# Mutating an antibody Fv against a Pocillopora pentraxin

Target, a pentraxin family member from Pocillopora: MPFQLFLLGYLLVFPAPRSIENYAMKYPAIPSDLSQLSLCFFVKVVTDQKLQSIFSYAKLDENDIYAESSPTETALGINDKHGSFNASVYDGAWHHLCFTWENTYGELRLYKNGQFEGQHMGFEVGYTVRSGGHLVLGQDQDTVGGGFELENTLNSQLAEVNMWDRVLSEKEIAAQYTNCRIPSGSVVTWSEFKTLTHGSVIVKH

Starting Fv: VH: EVQLQQSGPELVKPGASVKISCKASGYDFTYYNINWVKQSHGKNLEWIGLIDPTFGSTRYNQKFKGKATLTVDKSSRTAYMELLSLTSEDSAVYYCARRWHHFRYLDVWGAGTTVTVSS VL: DIQMTQTTSSLSASLGDRVTISCRASQDINNRLHWYQQKPDGTVNLLIFYANDLESGVPSRFSGSGSGTDYSLTISNLEQEDIATYFCQQRRNGIFTFGGGTKLEIK

Structure prediction before any mutation:
């Protein structure tokens, strides 16, 4: 349980009604090119049963990385290719999600609440995520650094979005959920977003 | 089976308007936006714009702002395009086509609607 | 806007031939190049997306290649049903643009 998570940090609330003005943005983001990554976060879908656009990163193109959930799937996109998993977070509870990816064998994995959910092999083999792009929480990007569309927004609560430039082990991922000890990301760090919010996004302790 | 069924051919006079339809079946209408494409002289394809059925949000090619108006009726799973102030340059075949929000391409097309503007 | 150019507007070939149709973008489109087949009756089908990925149900005699600004569609072992006009397309920054089309006829 993530009960201690809320006692020790902050969360972002992306409130109803959905708005293209509600996001957090960092530019430039991701300090070095990535051939591997792990992206982890806590999310609580509380108000609607529509697509939740959690994370987007654009440098070469508007869809270099994205993370999203719908009522029936959770997905990571890299280089415009969609990697979906039959995992839902639409029950009103907090869930921990971690994606891992590396470009040698193209292994893309999802972990939900510390448990392995599935993998894709051959996913974007040889692709390198370029550094210095636009990173957005709560919106998908339809242009580099913008192109926000109302249907591709977030109406949820979000916490502890962190990214590493390596594949985290299953033990490391499980510890984030079970022990509520969330290490700072090496390439994207949650503490940075507290002051990077726009619109009606709420920083809540 | 995924289908986009377009309304039949239209013969209209200059200065009039026309509204054509695109009815979706076989998929969740709210997961795809509907794009409209003009084909002039049987060859040149131009993107007109899109509408997202979830919120009715639209985006237009600048060339077609003021010419085309896109709407949607979720209950009938039908998208509409209205063309205003018609001239002979508007005579074309108009396609609707769907796009999942991350595709850079149009995966399913309607059969097209021929609009003929004649005096 | 990114302009898409298909310099060959029409092409004649014999059954069984290998045919290549070219498309050039005015700037680098990072393999976001898609191909459509428009049959004589006006029916439009997606053939290839992201330069070289075949859409489900498309015969393996169709293939795509290229990178950067220069792309090609290849039809090996041309068949009668391949009589059509072929369009390339890209989408960047929310804007779709299409090539002028290449009409393929069988001798």
């Amino acid at each position: 349980m993530p009960f201690q998570l809320f006692l020790l940090g902050y969360l972002l609330v992306f409130p109803a009604p959905r708005s293209i003005e509600n996001y957090a943005m960092k530019y430039p983001a991701i300090p070095s090119d990535l051939s591997q990554l792990s992206l982890c976060f806590f999310v609580k879908v509380v108000t609607d049963q529509k697509l939740q656009s959690i994370f987007s990163y654009a440098k070469l193109d508007e869809n270099d990385i994205y993370a999203e959930s719908s009522p029936t799937e959770t997905a990571l996109g890299i280089n415009d290719k969609h990697g979906s998993f039959n995992a839902s977070v639409y029950d009103g509870a907090w869930h921990h999600l971690c994606f891992t990816w590396e470009n040698t064998y193209g292994e893309l994995r999802l972990y939900k609440n510390g448990q392995f959910e599935g993998q894709h092999m051959g996913f974007e083999v040889g692709y390198t995520v370029r550094s210095g792009g636009h990173l957005v929480l709560g919106q998908d990007q339809d242009t580099v650094g913008g192109g926000f569309e109302l249907e591709n927004t977030l109406n949820s609560q979000l916490a502890e979005v962190n990214m590493w430039d390596r594949v985290l082990s299953e033990k490391e991922i499980a510890a984030q959920y079970t022990n509520c000890r969330i290490p700072s990301g090496s390439v994207v760090t949650w503490s940075e977003f507290k002051t990077l919010t726009h619109g009606s996004v709420i920083v809540k302790h | 089976e995924v289908q986009l069924q377009q309304s039949g051919p239209e013969l209209v006079k200059p200065g009039a308007s026309v509204k054509i339809s695109c009815k979706a079946s076989g998929y969740d209408f709210t997961y795809y936006n509907i794009n409209w494409v003009k084909q002039s002289h049987g060859k040149n394809l131009e993107w007109i714009g899109l509408i997202d059925p979830t919120f009715g949000s639209t985006r237009y090619n600048q060339k077609f702002k003021g010419k085309a108006t896109l709407t949607v009726d979720k209950s009938s799973r039908t998208a509409y395009m209205e063309l205003l102030s018609l001239t002979s340059e508007d005579s074309a075949v108009y396609y609707c086509a769907r796009r999942w929000h991350h595709f850079r391409y149009l995966d399913v097309w309607g059969a097209g609607t021929t609009v003929t503007v004649s005096s | 806007d990114i302009q898409m150019t298909q310099t060959t507007s029409s092409l004649s070939a014999s059954l069984g031939d290998r045919v290549t149709i070219s498309c050039r973008a005015s700037q680098d489109i990072n393999n976001r190049l898609h191909w459509y087949q428009q049959k004589p009756d006006g029916t439009v089908n997606l053939l290839i997306f992201y330069a070289n990925d075949l859409e489900s149900g498309v015969p393996s005699r169709f293939s795509g290649s290229g990178s950067g600004t220069d792309y090609s569609l290849t039809i090996s072992n041309l068949e009668q049903e391949d009589i059509a006009t072929y369009f390339c397309q890209q989408r960047r920054n929310g804007i779709f643009t299409f090539g002028g089309g290449t009409k393929l006829e069988i001798k």

All structures and changes in binding here are computed predictions, and none has been checked by experiment.

## Mutant 1: L:R32I and L:R92Y

Once L:R32I and L:R92Y are introduced, the predicted interaction weakens sharply. (H: and L: mark the heavy and light chains, target residues have no prefix, and each chain is numbered sequentially.)

In CDR-L1, L:R32 forms salt bridges with target D61 and D80 and hydrogen-bonds to N79, while L:R92 in CDR-L3 also pairs with D61. The mutant cannot be placed reliably on the target. Removing positive charge from this acidic patch is the likely cause, though neither mutation can be blamed alone. The starting Fv remains the baseline.

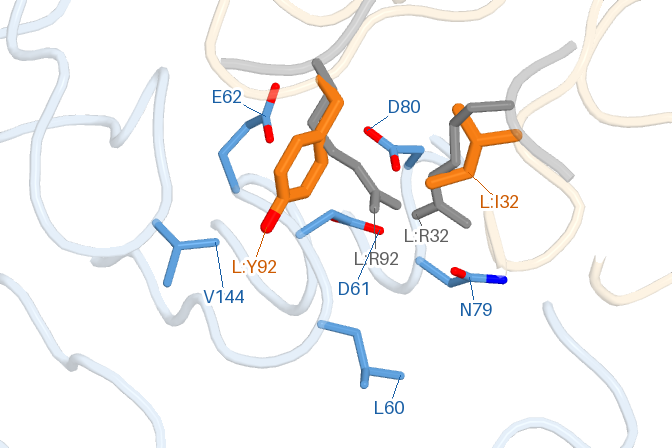
L:R32I and L:R92Y near D61, N79 and D80, with old side chains gray, new ones orange and target residues blue. Each close-up shows one of several predicted models, with close polar atoms joined by dashes; the description keeps to bonds found in a majority of the models.

## Mutant 2: H:H102K

If the binder takes on H:H102K, its engagement will likely be impaired. This CDR-H3 histidine rests against Y66 and hydrogen-bonds to E68. Lysine keeps Y66 and reaches N63 and D140, but gives up E68, and the L:R92 salt bridge to D61 also disappears. Those losses apparently outweigh the gains, so histidine stays.

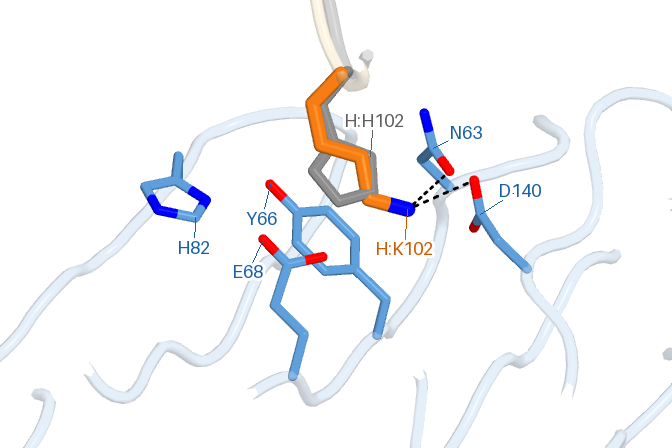
H:H102K with target N63, Y66, E68 and D140.

## Mutant 3: H:F55Y

The H:F55Y mutant is predicted to lose affinity and is set aside. Either ring at this CDR-H2 position lies against target R18, L150 and E151, so the contacts do not explain the drop.

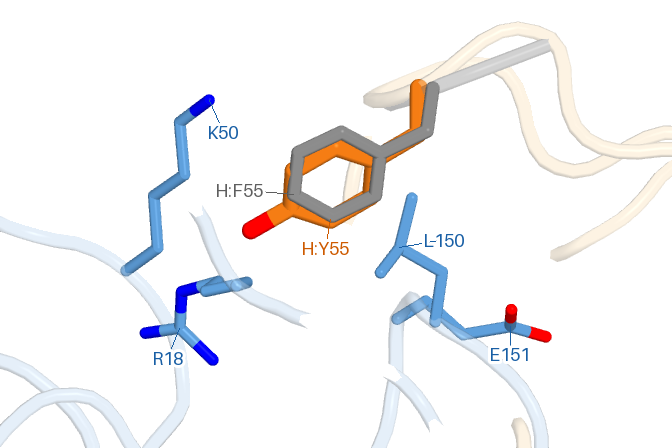
H:F55Y with target R18, L150 and E151.

## Mutant 4: H:F55L

H:F55L is likely a setback. Leucine keeps the phenylalanine's neighbors and adds K50, while H:N33 and H:R99 gain polar contacts with E151. These additions give no reason for a loss, although a flat ring may simply fit the surface better. Phenylalanine stays.

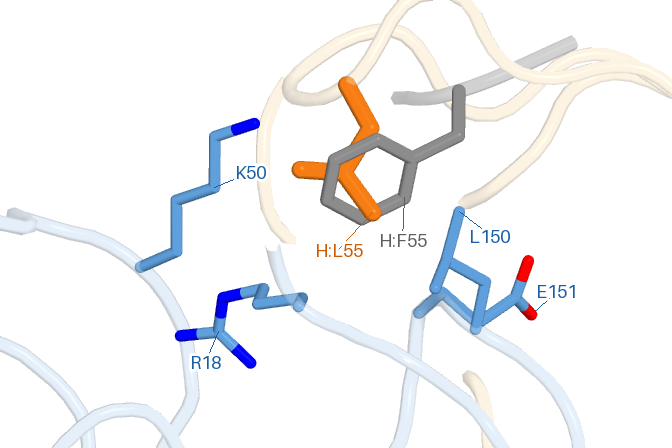
H:F55L with target R18, K50, L150 and E151.

## Mutant 5: L:D53E

With L:D53E, predicted binding improves. Both acids at this CDR-L2 position form a salt bridge with K81. Glutamate's extra methylene may allow a more relaxed geometry, but the contacts themselves show no difference. This mutant becomes the baseline.

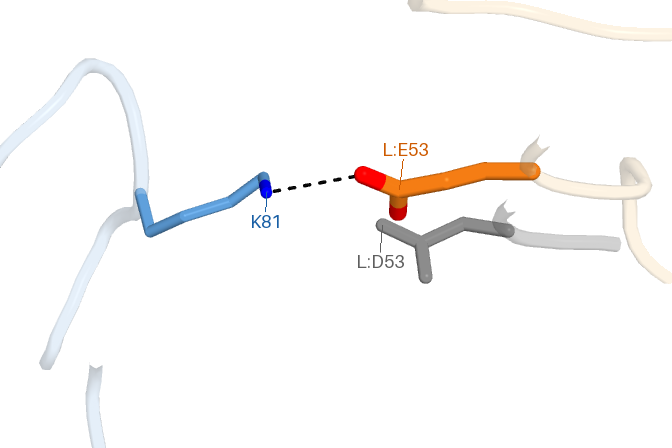
L:D53E with target K81.

## Mutant 6: L:R32K

Adding L:R32K should make binding tighter. In the current baseline, the arginine engages only D80, through packing and a salt bridge. Lysine preserves that and adds a hydrogen bond to N79, while H:T54 and the H:F55 backbone gain contacts with E151. The smaller cationic group seems to suit this spot, and the mutation is carried forward.

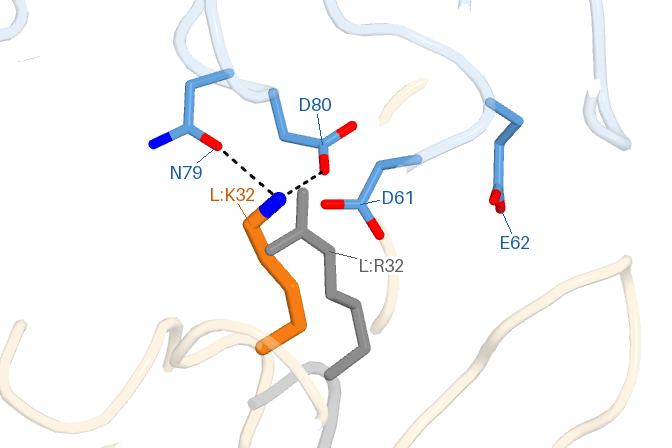
L:R32K with target D61, N79 and D80.

## Mutant 7: H:N33K and L:N30Y

Once H:N33K and L:N30Y are introduced, the modelled interaction strengthens. In CDR-H1, H:N33 has no stable partner, whereas lysine forms a salt bridge with E149. In CDR-L1, L:N30 only grazes D61 and N79, and tyrosine just brushes target L60. New hydrogen bonds also link H:G56 to E151, H:H101 to N152 and L:R92 to the backbone of target L60.

The added charge pair is a plausible contributor, but neither mutation is tested alone. Both join the baseline.

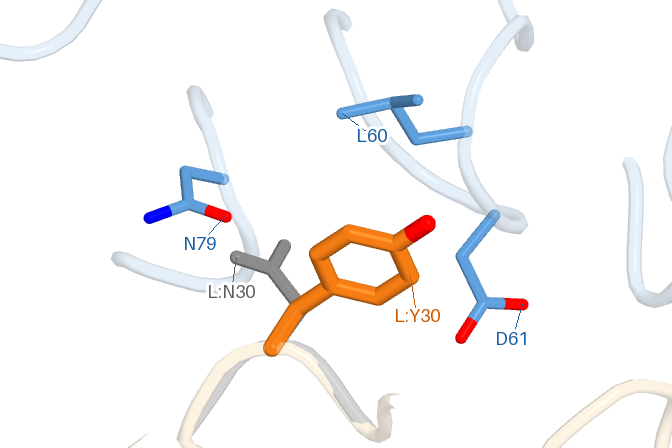
L:N30Y with target L60, D61 and N79.

## Mutant 8: H:F55Y

If this newer baseline takes on H:F55Y, its engagement will likely be preserved. Tyrosine retains the packing against target R18, L150 and E151, along with the backbone hydrogen bond to E151. The same mutation is unfavorable in mutant 3, so its cost may depend on the surrounding sequence. The baseline keeps phenylalanine.

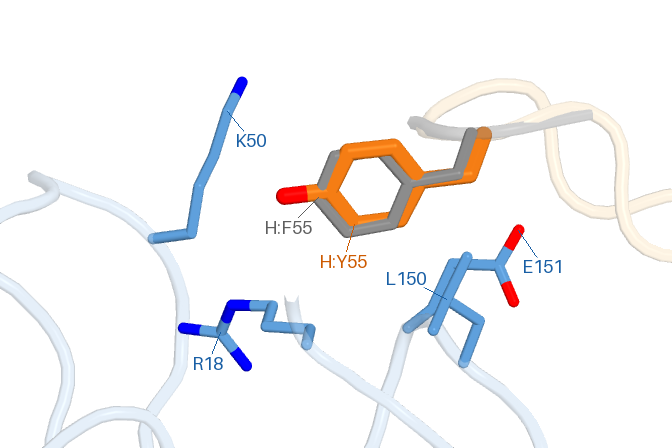
H:F55Y with target R18, K50, L150 and E151.

## Mutant 9: L:K32L

The L:K32L mutant is expected to lose a great deal of affinity. Leucine can make neither the salt bridge to D80 nor the hydrogen bond to N79, and it only skims the patch. A hydrocarbon side chain seems a poor partner for these polar residues, and new H:H102 contacts with N63 and D140 do not compensate. Lysine stays.

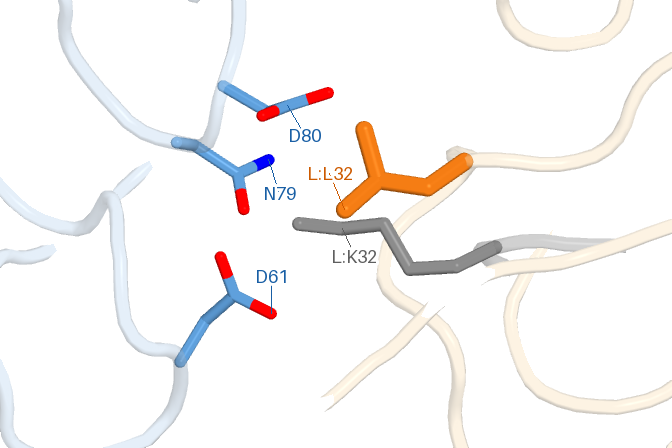
L:K32L with target D61, N79 and D80.

## Mutant 10: H:F103G

H:F103G is likely a wash. Neither residue at this CDR-H3 position makes lasting contact with the target, which may be why the ring is dispensable. Elsewhere, hydrogen bonds to S70 and D140 appear while that to N152 is lost. The baseline is unchanged.

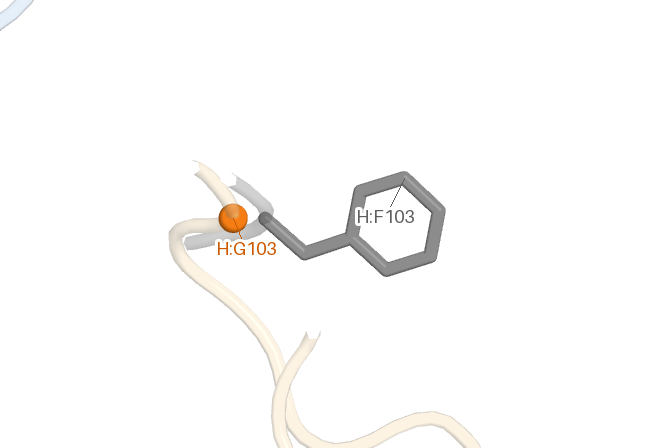
H:F103G, with no target residue near enough to draw.

## Mutant 11: H:R59S

With H:R59S, predicted binding worsens. This CDR-H2 arginine forms salt bridges with D142 and E149, whereas the short, neutral serine finds no stable partner. Hydrogen bonds from H:G56 to E151 and from H:H101 to N152 go too. The position appears to need reach and positive charge, so arginine is kept.

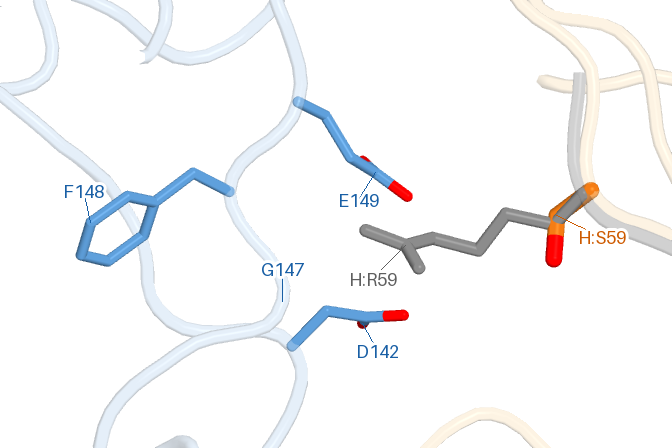
H:R59S with target D142 and E149.

## Mutant 12: H:H102R

Adding H:H102R should leave binding about the same. Arginine stays against Y66, forms salt bridges with E68 and D140, and hydrogen-bonds to N63. Meanwhile, E151 gains a salt bridge with H:K33 but loses its packing with H:T54 and its backbone bonds with H:F55 and H:G56.

Unlike lysine in mutant 2, arginine holds on to E68. That could explain why it is tolerated, although the baselines differ. Histidine stays.

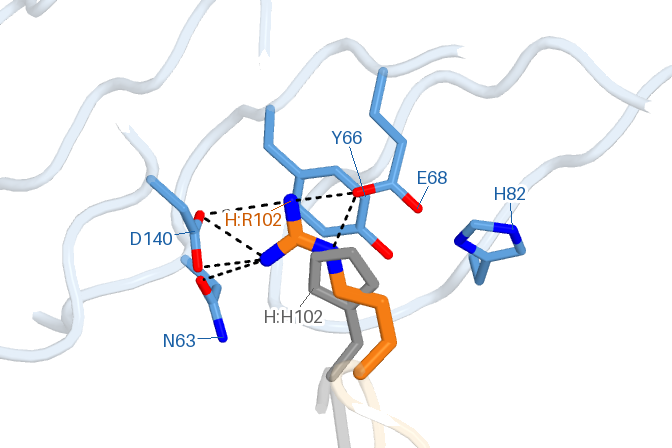
H:H102R with target N63, Y66, E68 and D140.

## Mutant 13: H:S57Y and L:N93H

Once H:S57Y and L:N93H are introduced, the computed interaction weakens greatly. In CDR-H2, H:S57 hydrogen-bonds to E151, while tyrosine leans on E149 instead, and H:T54, H:F55 and H:G56 also lose contacts with E151. In CDR-L3, histidine keeps the asparagine's packing against T143 and adds a backbone hydrogen bond to E62.

The bulky tyrosine may disturb the loop around E151. However, mutant 12 tolerates some of the same losses, and the two mutations are not tested separately. Neither is kept.

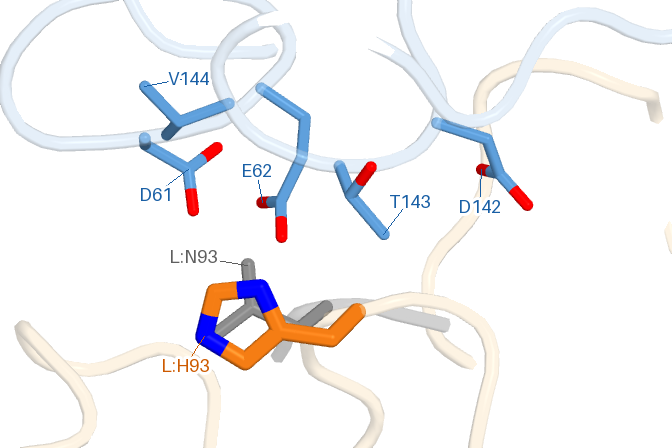
L:N93H with target E62 and T143.

## Mutant 14: L:K32G

If the binder takes on L:K32G, its engagement will likely be severely impaired. Glycine gives up the lysine's contacts with N79 and D80, and a new hydrogen bond from L:Y50 to the D80 backbone does not rescue it. Since leucine also fares badly, the missing charged amine is a likelier explanation than size. The baseline stands.

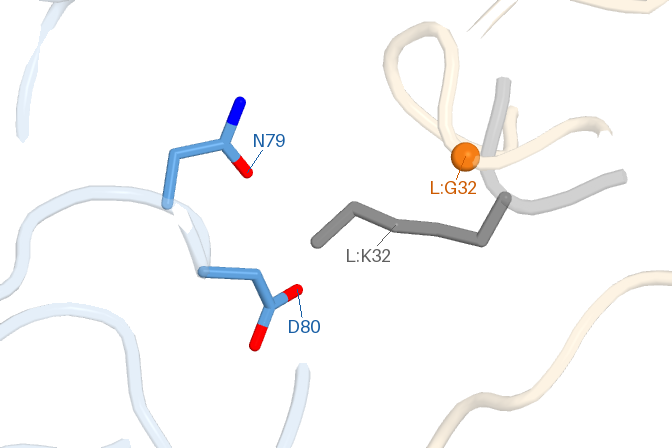
L:K32G with target N79 and D80.

## Mutant 15: H:F55H and L:R92D

The mutant carrying H:F55H and L:R92D is predicted to lose much of its affinity. In the baseline, H:F55 lies against target R18, L150 and E151, while L:R92 pairs with D61 and bonds to the backbone of target L60. No trustworthy bound structure emerges for the mutant, so its contacts are unknown. Aspartate could be repelled by D61, and histidine could pack less well, but their effects cannot be separated. Both are discarded.

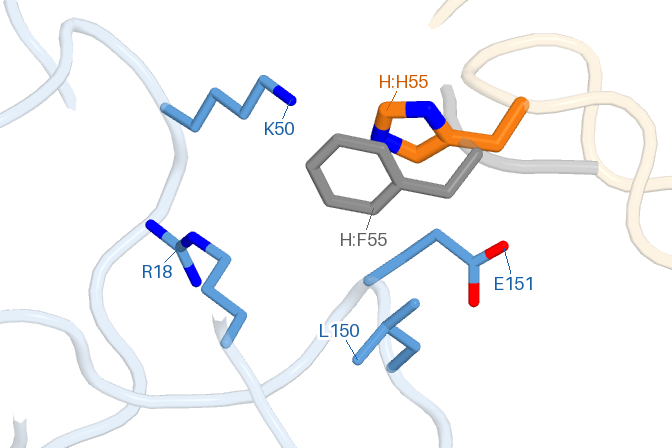
H:F55H with target R18, L150 and E151.

## What the target wants

The best design carries H:N33K, L:N30Y, L:R32K and L:D53E. Its interface is confidently modelled, and it is predicted to bind far better than the starting Fv.

Final Fv: VH: EVQLQQSGPELVKPGASVKISCKASGYDFTYYKINWVKQSHGKNLEWIGLIDPTFGSTRYNQKFKGKATLTVDKSSRTAYMELLSLTSEDSAVYYCARRWHHFRYLDVWGAGTTVTVSS VL: DIQMTQTTSSLSASLGDRVTISCRASQDIYNKLHWYQQKPDGTVNLLIFYANELESGVPSRFSGSGSGTDYSLTISNLEQEDIATYFCQQRRNGIFTFGGGTKLEIK

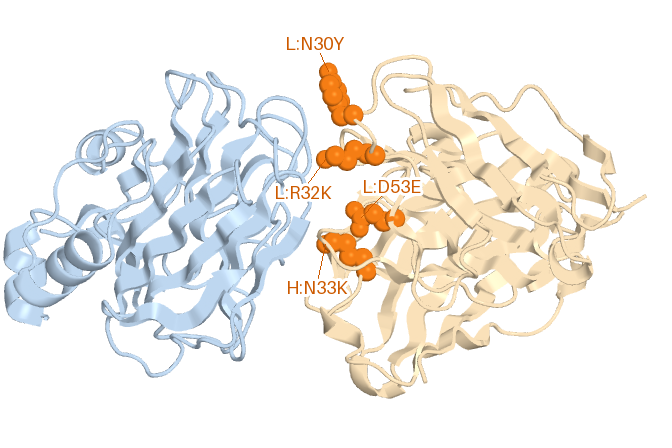
The final complex, with the target pale blue, the binder pale orange and the mutated side chains as orange spheres.

The predictions favor well-placed positive charges against this largely acidic site. The clearest case is L:K32 at N79 and D80, where lysine outperforms arginine, and leucine or glycine costs heavily. They also favor H:R59 at D142 and E149. Support for H:K33 at E149 and L:R92 at D61 comes from contacts and paired mutations. H:R104 and L:R91 supply further salt bridges but are never varied.

Charge is not the whole story. The models favor phenylalanine at H:55, with tyrosine at best equal, and histidine or arginine at H:102, where both reach Y66 and E68. A small hydrogen-bonding residue probably suits H:57 beside E151. Glutamate is preferred to aspartate at L:53, although its salt bridge to K81 is absent from the final model.

The changes to avoid, on these predictions, are stripping cations from the acidic patches and, more tentatively, placing an acid opposite D61, giving up the E68 contact or crowding the CDR-H2 loop around E151.